Engineer: A tryptophan, with a glutamate beside it, marks one strand of our target, a cupredoxin domain-containing protein from Roseobacteraceae.

The target sequence: MRKLTDTINRRVFGALLGAKLGVLATGASAYTRSLNQRSQAHTVTIKRFRFVPEHLEIKVGDIVEWVNEDNAPHTATEDNVVWDTGNLEKSEWAQIEFKEAATYNYICAYHPHMKGTLTVLA

The starting nanobody: QVQLVESGGGSVQAGGSLRLSCAASGSISSINAMAWFRQAPGKGREGVAVIRVLPRYADAVKGRFTISQDNAKNTLYLQMNSLKPEDTAMYYCAASTSSGVFSLDRLPDKMDYWGQGTQVTVSS

Predicted starting complex, target first:
Amino acid sequence: MRKLTDTINRRVFGALLGAKLGVLATGASAYTRSLNQRSQAHTVTIKRFRFVPEHLEIKVGDIVEWVNEDNAPHTATEDNVVWDTGNLEKSEWAQIEFKEAATYNYICAYHPHMKGTLTVLA
Amino acid sequence: QVQLVESGGGSVQAGGSLRLSCAASGSISSINAMAWFRQAPGKGREGVAVIRVLPRYADAVKGRFTISQDNAKNTLYLQMNSLKPEDTAMYYCAASTSSGVFSLDRLPDKMDYWGQGTQVTVSS
């Protein structure tokens, strides 16, 4: 099962024939996001060097937003880097839609003792 | 290339409502985020609302303004309720081809395309 993320610029991937990565960017256009009326949105707040909530369950098609409330920079980086928010400075956020059922463990890349789990149910 | 055309601006009494529209055309498949900005006389341009998957709002407009999209019409909206005189500004639609991390403080740096603006005037 391949894991997909919307956070990567898909036009760049048109030039990368034969990619063998464990991470695939979707080749579909991301012009307008569908309204999320069937999907649920979930927020993980990063504060005091913790992911809140630390353990999150969502359904396929749901969206997770990580928002950093610390002064220190943080990431949410899946253990095999199949998805990554990138660097979040204070008050920055990133949003990832999860399109496949899976269980993920993730950390902050700067502070590996900061751990979270995300379970995506079918 | 992307073209953005705003409409729906005008004059309204304090407490009133307006809905702004932004029609997008051209190479719109490259857009990853859309936003509304405003600029009052003598002030810098500031981010009002941005949408990728979920919307985010400036503190000054939370609970009063709603950003939304109609994909069938390639149109971005800003529903503006409970308007105040301090909402008086030129409002701009903008679009970004960037992905990843966003913030309201540096939102203009992420925008690749801008509309011409539509004036909103709120009288007391």

Analyst: Numbering runs sequentially along each chain, without an antibody scheme. All structures and binding effects here are model predictions, not experimental findings.

Engineer: What do Ser30Arg and Ile31Leu in CDR1 do, together with Ser103Asp in CDR3?

Analyst: That variant scores below the starting design, which remains the running best. Neither has a reliable placement on the target, so contacts cannot explain the difference.

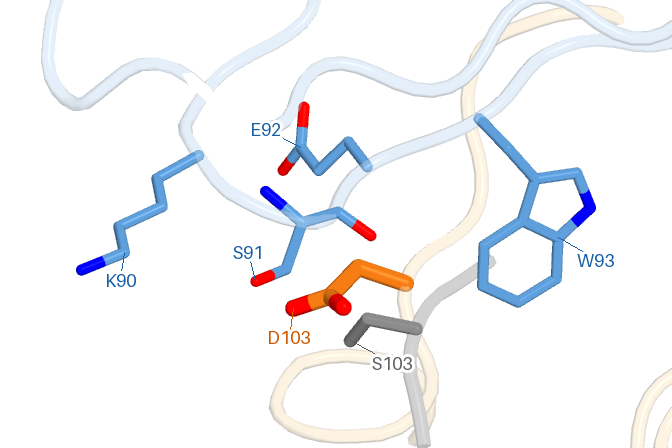
Ser103Asp near target Glu92 and Trp93, with the old side chain gray, the new one orange and target residues blue. Throughout, dashed lines are the polar contacts of just the one model drawn; some don't hold up in repeat predictions, and the text doesn't count them.

Engineer: How about Arg52Asp and Leu54Phe in CDR2, with Phe102Trp in CDR3?

Analyst: This is expected to be a far stronger binder, and all three swaps carry forward. A defined pose appears. Binder Asp52 hydrogen-bonds to target Trp93 and Gln95, despite the like charge of target Glu65 nearby. Binder Phe54 rests against target Ala41 and Glu65. Binder Trp102 lies against target Trp93, and their backbones share a hydrogen bond. Larger aromatic surfaces plausibly suit these strands, but no swap can be credited alone.

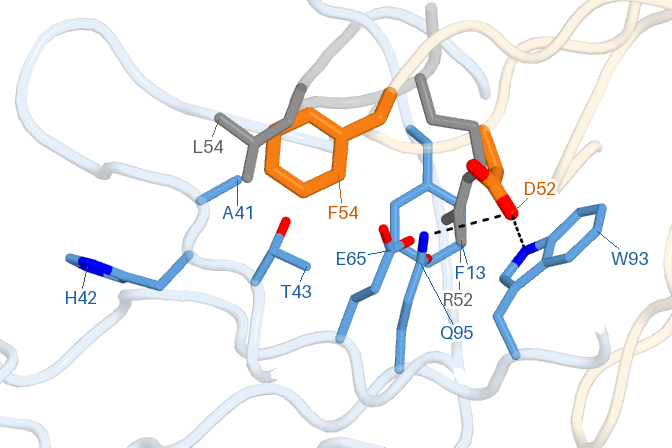
Leu54Phe and Arg52Asp with target Ala41, Glu65, Trp93 and Gln95.

Engineer: Suppose we add Ser30Gly, Arg56Gln and Gly100Ala, one in each CDR.

Analyst: The result is far less likely to bind, by the model. In the running best, binder Arg56 forms a salt bridge with target Glu65 and leans on target Trp93, while binder Ser30 and Gly100 only graze the target. The variant has no dependable pose. Neutral glutamine cannot keep the salt bridge, a likely contributor.

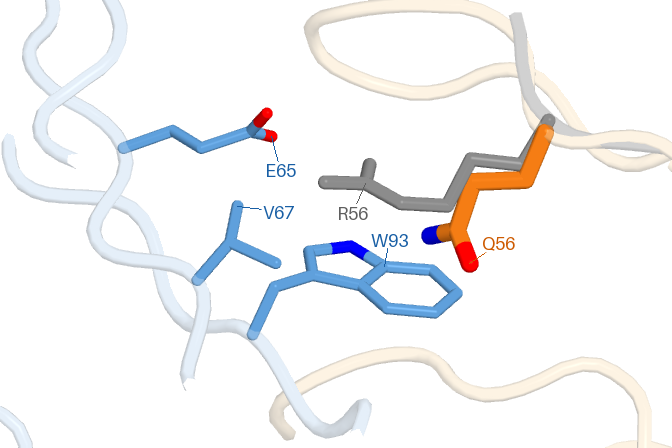
Arg56Gln, overlaid on the earlier pose, with target Glu65, Val67 and Trp93.

Engineer: And Ile28Met and Asn32Asp in CDR1, plus Val101Phe in CDR3?

Analyst: It scores far below the running best and can no longer be placed with confidence. Binder Ile28 and Asn32 have little or no contact to lose, whereas Val101 nestles against target Leu88 and Glu92. Phenylalanine may be too bulky there, though the other swaps could contribute.

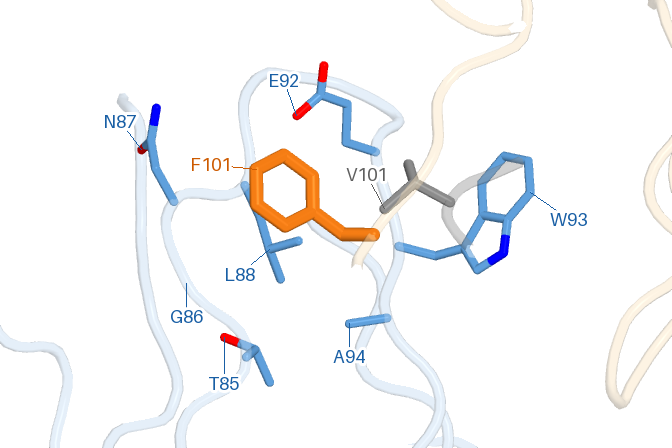
Val101Phe with target Leu88, Glu92 and Trp93.

Engineer: What comes of Pro55Ala in CDR2 with Leu104Met in CDR3?

Analyst: The variant scores above the running best and replaces it. Binder position 55 has no stable contact either way, and methionine meets target Trp93 as leucine does. The pose shifts, giving up binder Asp52's hydrogen bond to that tryptophan and the packing of binder Met34 and Val53 on target Tyr31 and Gln95, respectively. These contacts don't explain the gain.

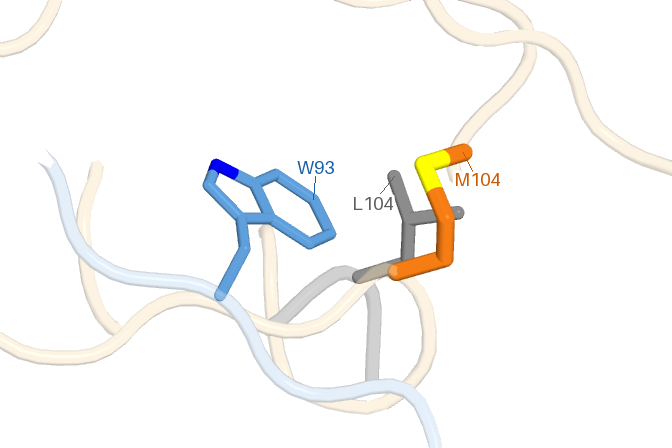
Leu104Met beside target Trp93.

Engineer: Within CDR3, what about Ser99Asn and Arg106Lys?

Analyst: They score about level with the running best and are not kept. The pose moves, and binder Asn99 brushes target Arg10. Binder Arg106's salt bridge to target Glu92 gives way to a glancing lysine contact, suggesting that this bridge is dispensable.

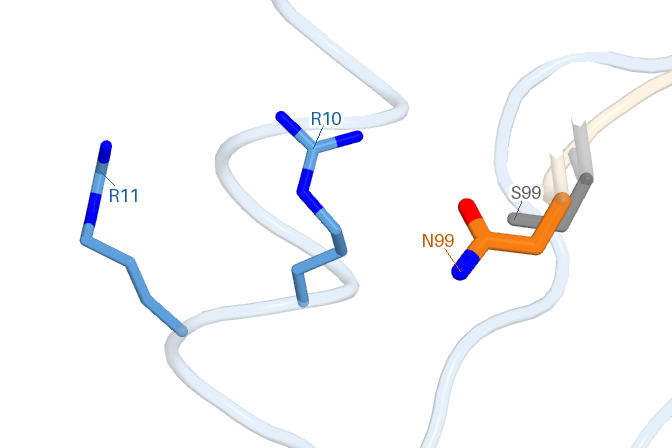
Ser99Asn with target Arg10 and Arg11.

Engineer: What does Trp102Thr do alone?

Analyst: It is expected to make a much weaker binder. Threonine retains both the backbone hydrogen bond and contact with target Trp93. However, the pose changes: binder Val50 leaves that tryptophan, while binder Met34 and Gln69 reach target Tyr31 and Leu35. The broad indole ring probably supplies packing that a small side chain cannot.

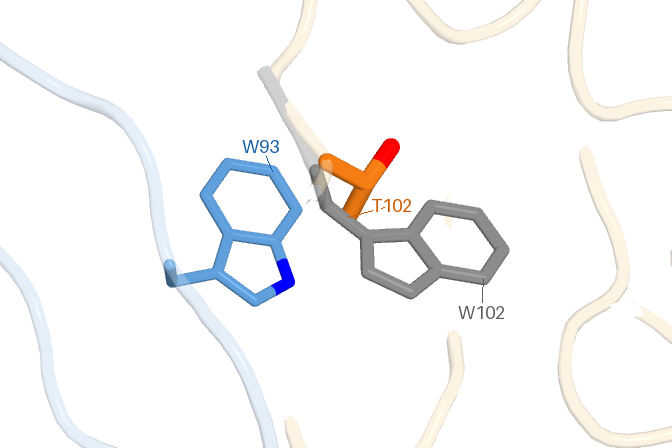
Trp102Thr beside target Trp93.

Engineer: And Thr97Glu in CDR3?

Analyst: Binding is about as likely as before, by the model, so threonine stays. It only skims target Arg11, and in the shifted pose glutamate finds no lasting partner, despite carrying the opposite charge to that arginine.

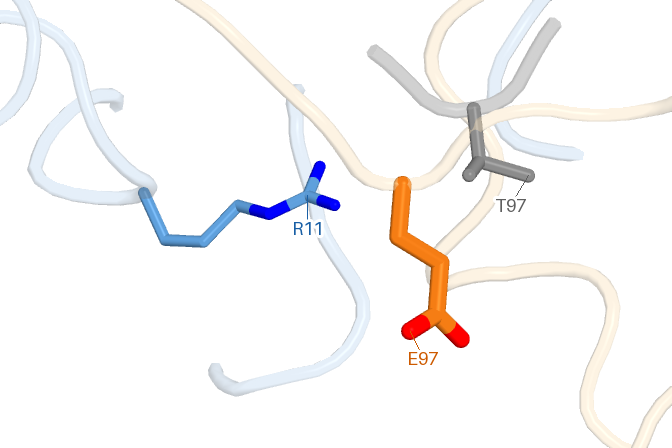
Thr97Glu with target Arg11.

Engineer: How do Ile28Thr, Ser98Asp and Ser99Asn fare together?

Analyst: They score below the running best. None of these loop positions holds a steady contact before or after. The pose moves and binder Ser103 comes away from target Glu92, so the cost may be indirect.

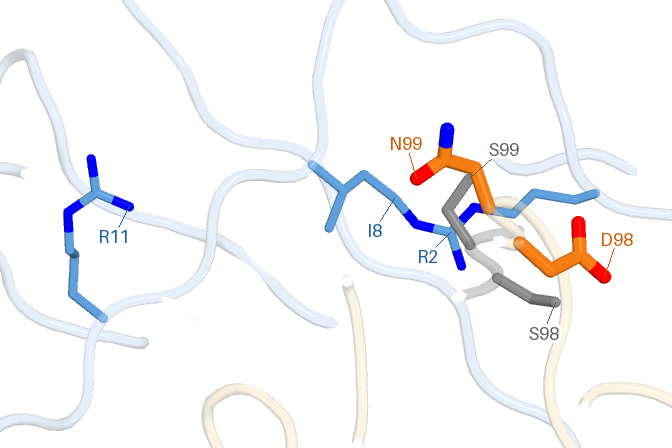
Ser99Asn and Ser98Asp with target Arg2, Ile8 and Arg11.

Engineer: What if the swap is just Ile28Arg?

Analyst: It scores much the same and is left behind. Although the pose shifts, neither side chain engages the target consistently, which fits a peripheral position.

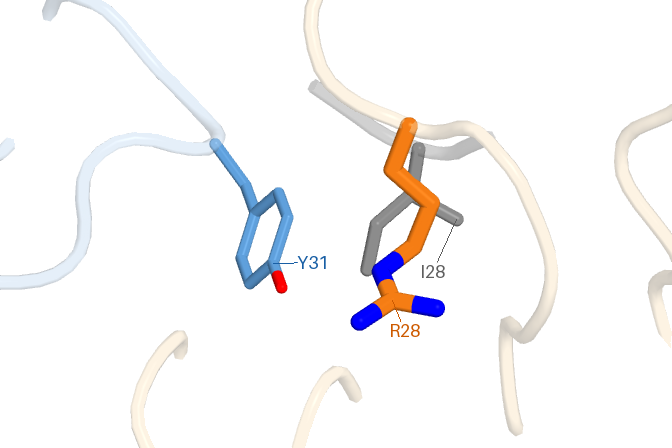
Ile28Arg near target Tyr31, with the old binder overlaid on the new pose.

Engineer: Consider Arg56Val with Arg106Asn.

Analyst: A far weaker binder is expected, with no reliable pose. The swaps remove the salt bridges to target Glu65 and Glu92, respectively. Since the Glu92 bridge seems dispensable in the Arg106Lys variant, losing binder Arg56 is the likelier cause.

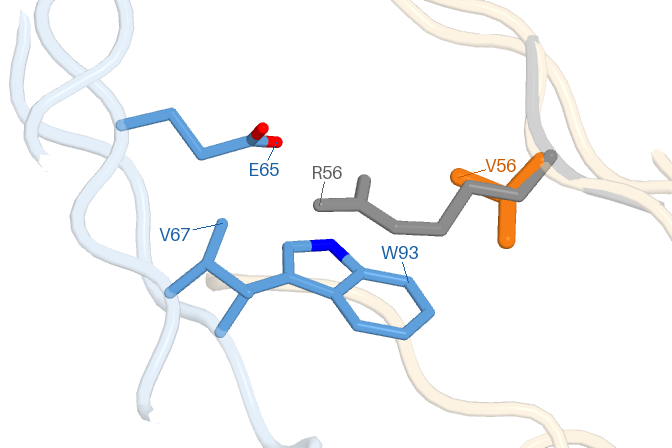
Arg56Val, overlaid on the earlier pose, with target Glu65 and Trp93.

Engineer: What about Arg56Leu, Gly100Arg and Ser103Pro?

Analyst: By the model, this variant is much less likely to bind, and its placement is uncertain. Leucine offers hydrophobic surface but no charge for target Glu65. Arginine adds bulk where glycine skirts target Trp93 through Gln95, and proline constrains the backbone where serine meets target Glu92. Any of these could hurt.

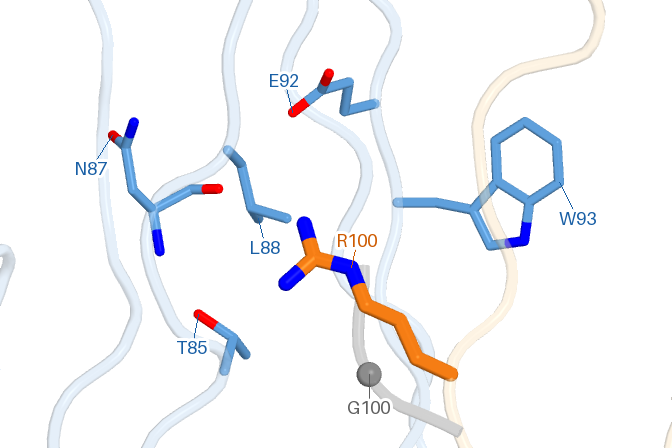
Gly100Arg, overlaid on the earlier pose, with target Leu88, Glu92 and Trp93.

Engineer: How does Ala55Thr in CDR2 compare?

Analyst: It scores above the running best and carries forward. The pose adjusts, yet neither residue makes sustained contact with the target. Threonine might influence the loop between binder Phe54 and Arg56, but that is conjecture.

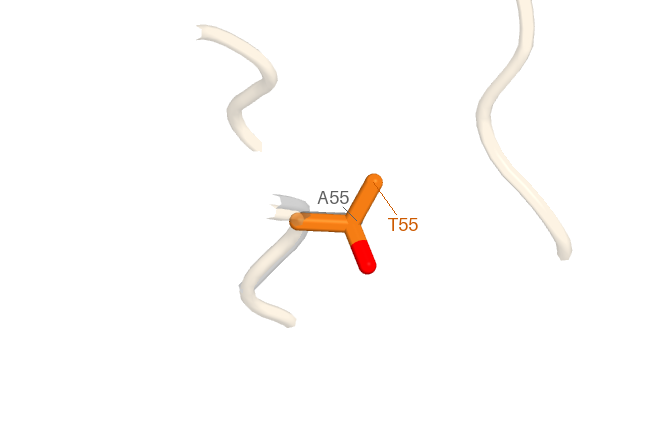
Ala55Thr, with the old binder overlaid on the new pose and no target residue close enough to draw.

Engineer: And Asp52Glu together with Ser99Pro?

Analyst: That pair scores far below the running best. The longer glutamate keeps the hydrogen bond to target Gln95, adds one to target Trp93 and packs against both, still near negative target Glu65. Proline loses serine's faint contacts with target Asp6 and Ile8. As the pose shifts, binder Val53 gains target Gln95 and binder Ser103 loses target Glu92. Charge repulsion or a stiffened CDR3 may outweigh the added contacts.

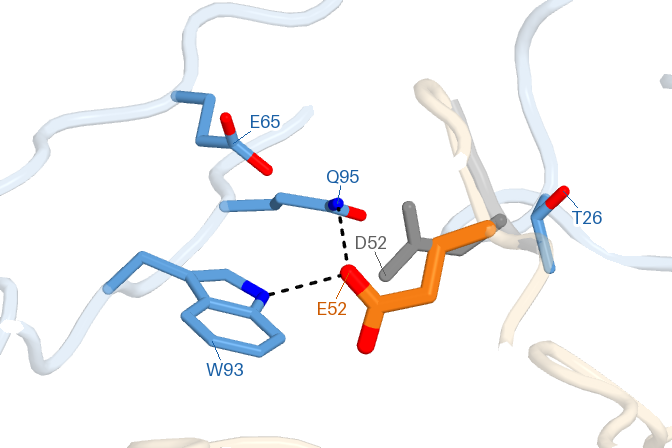
Asp52Glu with target Glu65, Trp93 and Gln95, the old binder overlaid on the new pose.

Engineer: What happens with Ser30Gly and Asn32Arg in CDR1, plus Val53Ile in CDR2?

Analyst: The variant is expected to be a weaker binder. Binder position 30 stays out of contact, and Arg32 loses asparagine's light touch on target Arg33, perhaps through repulsion. Isoleucine sits against target Ala41 as valine does. The pose also moves, leaving the cause unclear.

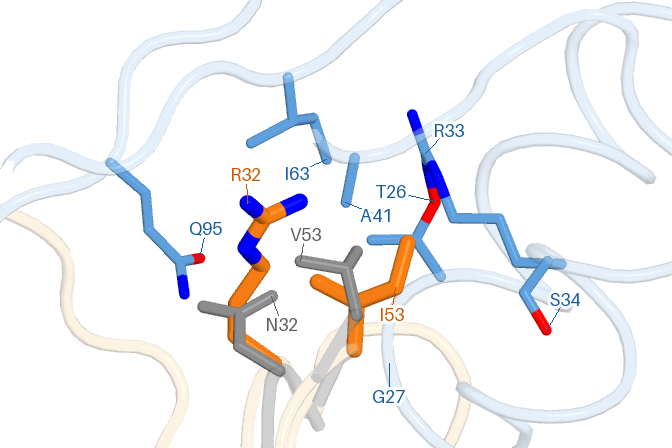
Val53Ile and Asn32Arg with target Arg33, Ala41 and Gln95.

Engineer: Take Arg56Asn with Ser103Asn.

Analyst: Binding becomes far less likely, by the model, and no trustworthy pose remains. Asparagine is short and uncharged, a poor substitute for arginine against target Glu65 and Trp93. Changing binder Ser103, which contacts target Glu92, may add to the loss.

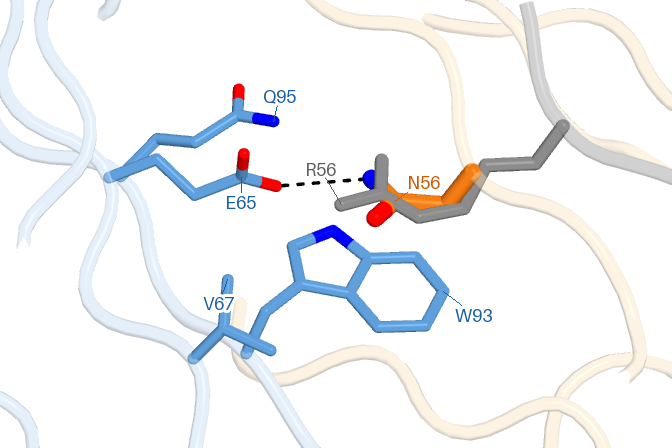
Arg56Asn with target Glu65, Val67 and Trp93.

Engineer: What is the effect of Gly100Thr by itself?

Analyst: It scores far below the running best. Threonine still grazes target Trp93, Ala94 and Gln95 but loses glycine's slight contact with target Ile8. The pose shifts, bringing binder Asp52 and Val53 against target Gln95. These modest changes hardly explain the drop; the loop may need glycine's small size or backbone freedom.

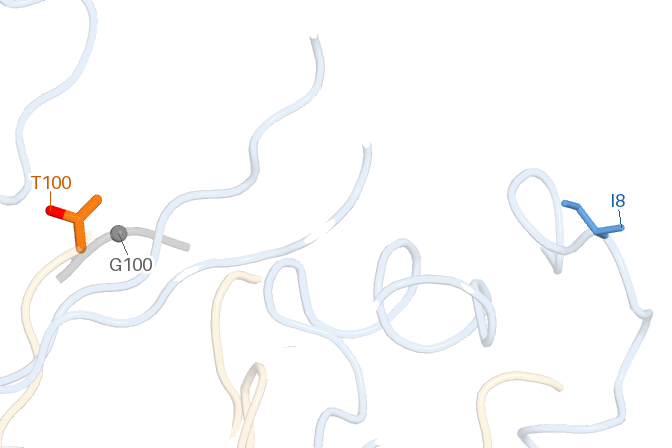
Gly100Thr with target Ile8.

Engineer: Which design comes out best overall?

Analyst: The one carrying Arg52Asp, Leu54Phe, Pro55Thr, Phe102Trp and Leu104Met. It is expected to be a far stronger binder than the start, with a confidently predicted interface.

Its sequence: QVQLVESGGGSVQAGGSLRLSCAASGSISSINAMAWFRQAPGKGREGVAVIDVFTRYADAVKGRFTISQDNAKNTLYLQMNSLKPEDTAMYYCAASTSSGVWSMDRLPDKMDYWGQGTQVTVSS

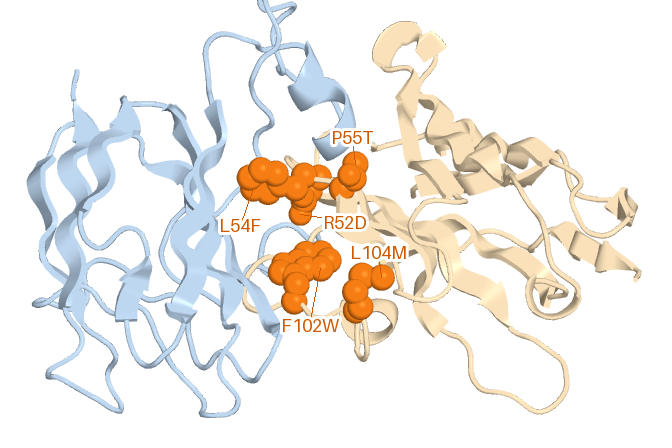
The final complex, target pale blue and binder pale orange, with side chains that differ from the start as orange spheres.

Engineer: So what does this target want from a binder?

Analyst: The predictions favor CDR2 and CDR3 gathered around target Trp93 and Glu65. Single swaps support a large aromatic at binder position 102, glycine at 100 and, away from the contacts, threonine over alanine at 55. Binder position 56 appears to need a long, positive side chain: every variant lacking that arginine loses its pose, though each carries other swaps too.

With less certainty, they favor binder Asp52 hydrogen-bonding to target Gln95, aromatic Phe54 against target Ala41, compact Val101 and Ser103 against target Glu92, and hydrophobic Met104 on target Trp93. They argue against neutralizing binder position 56, shrinking 102 or enlarging 100, and probably against extra bulk at 101.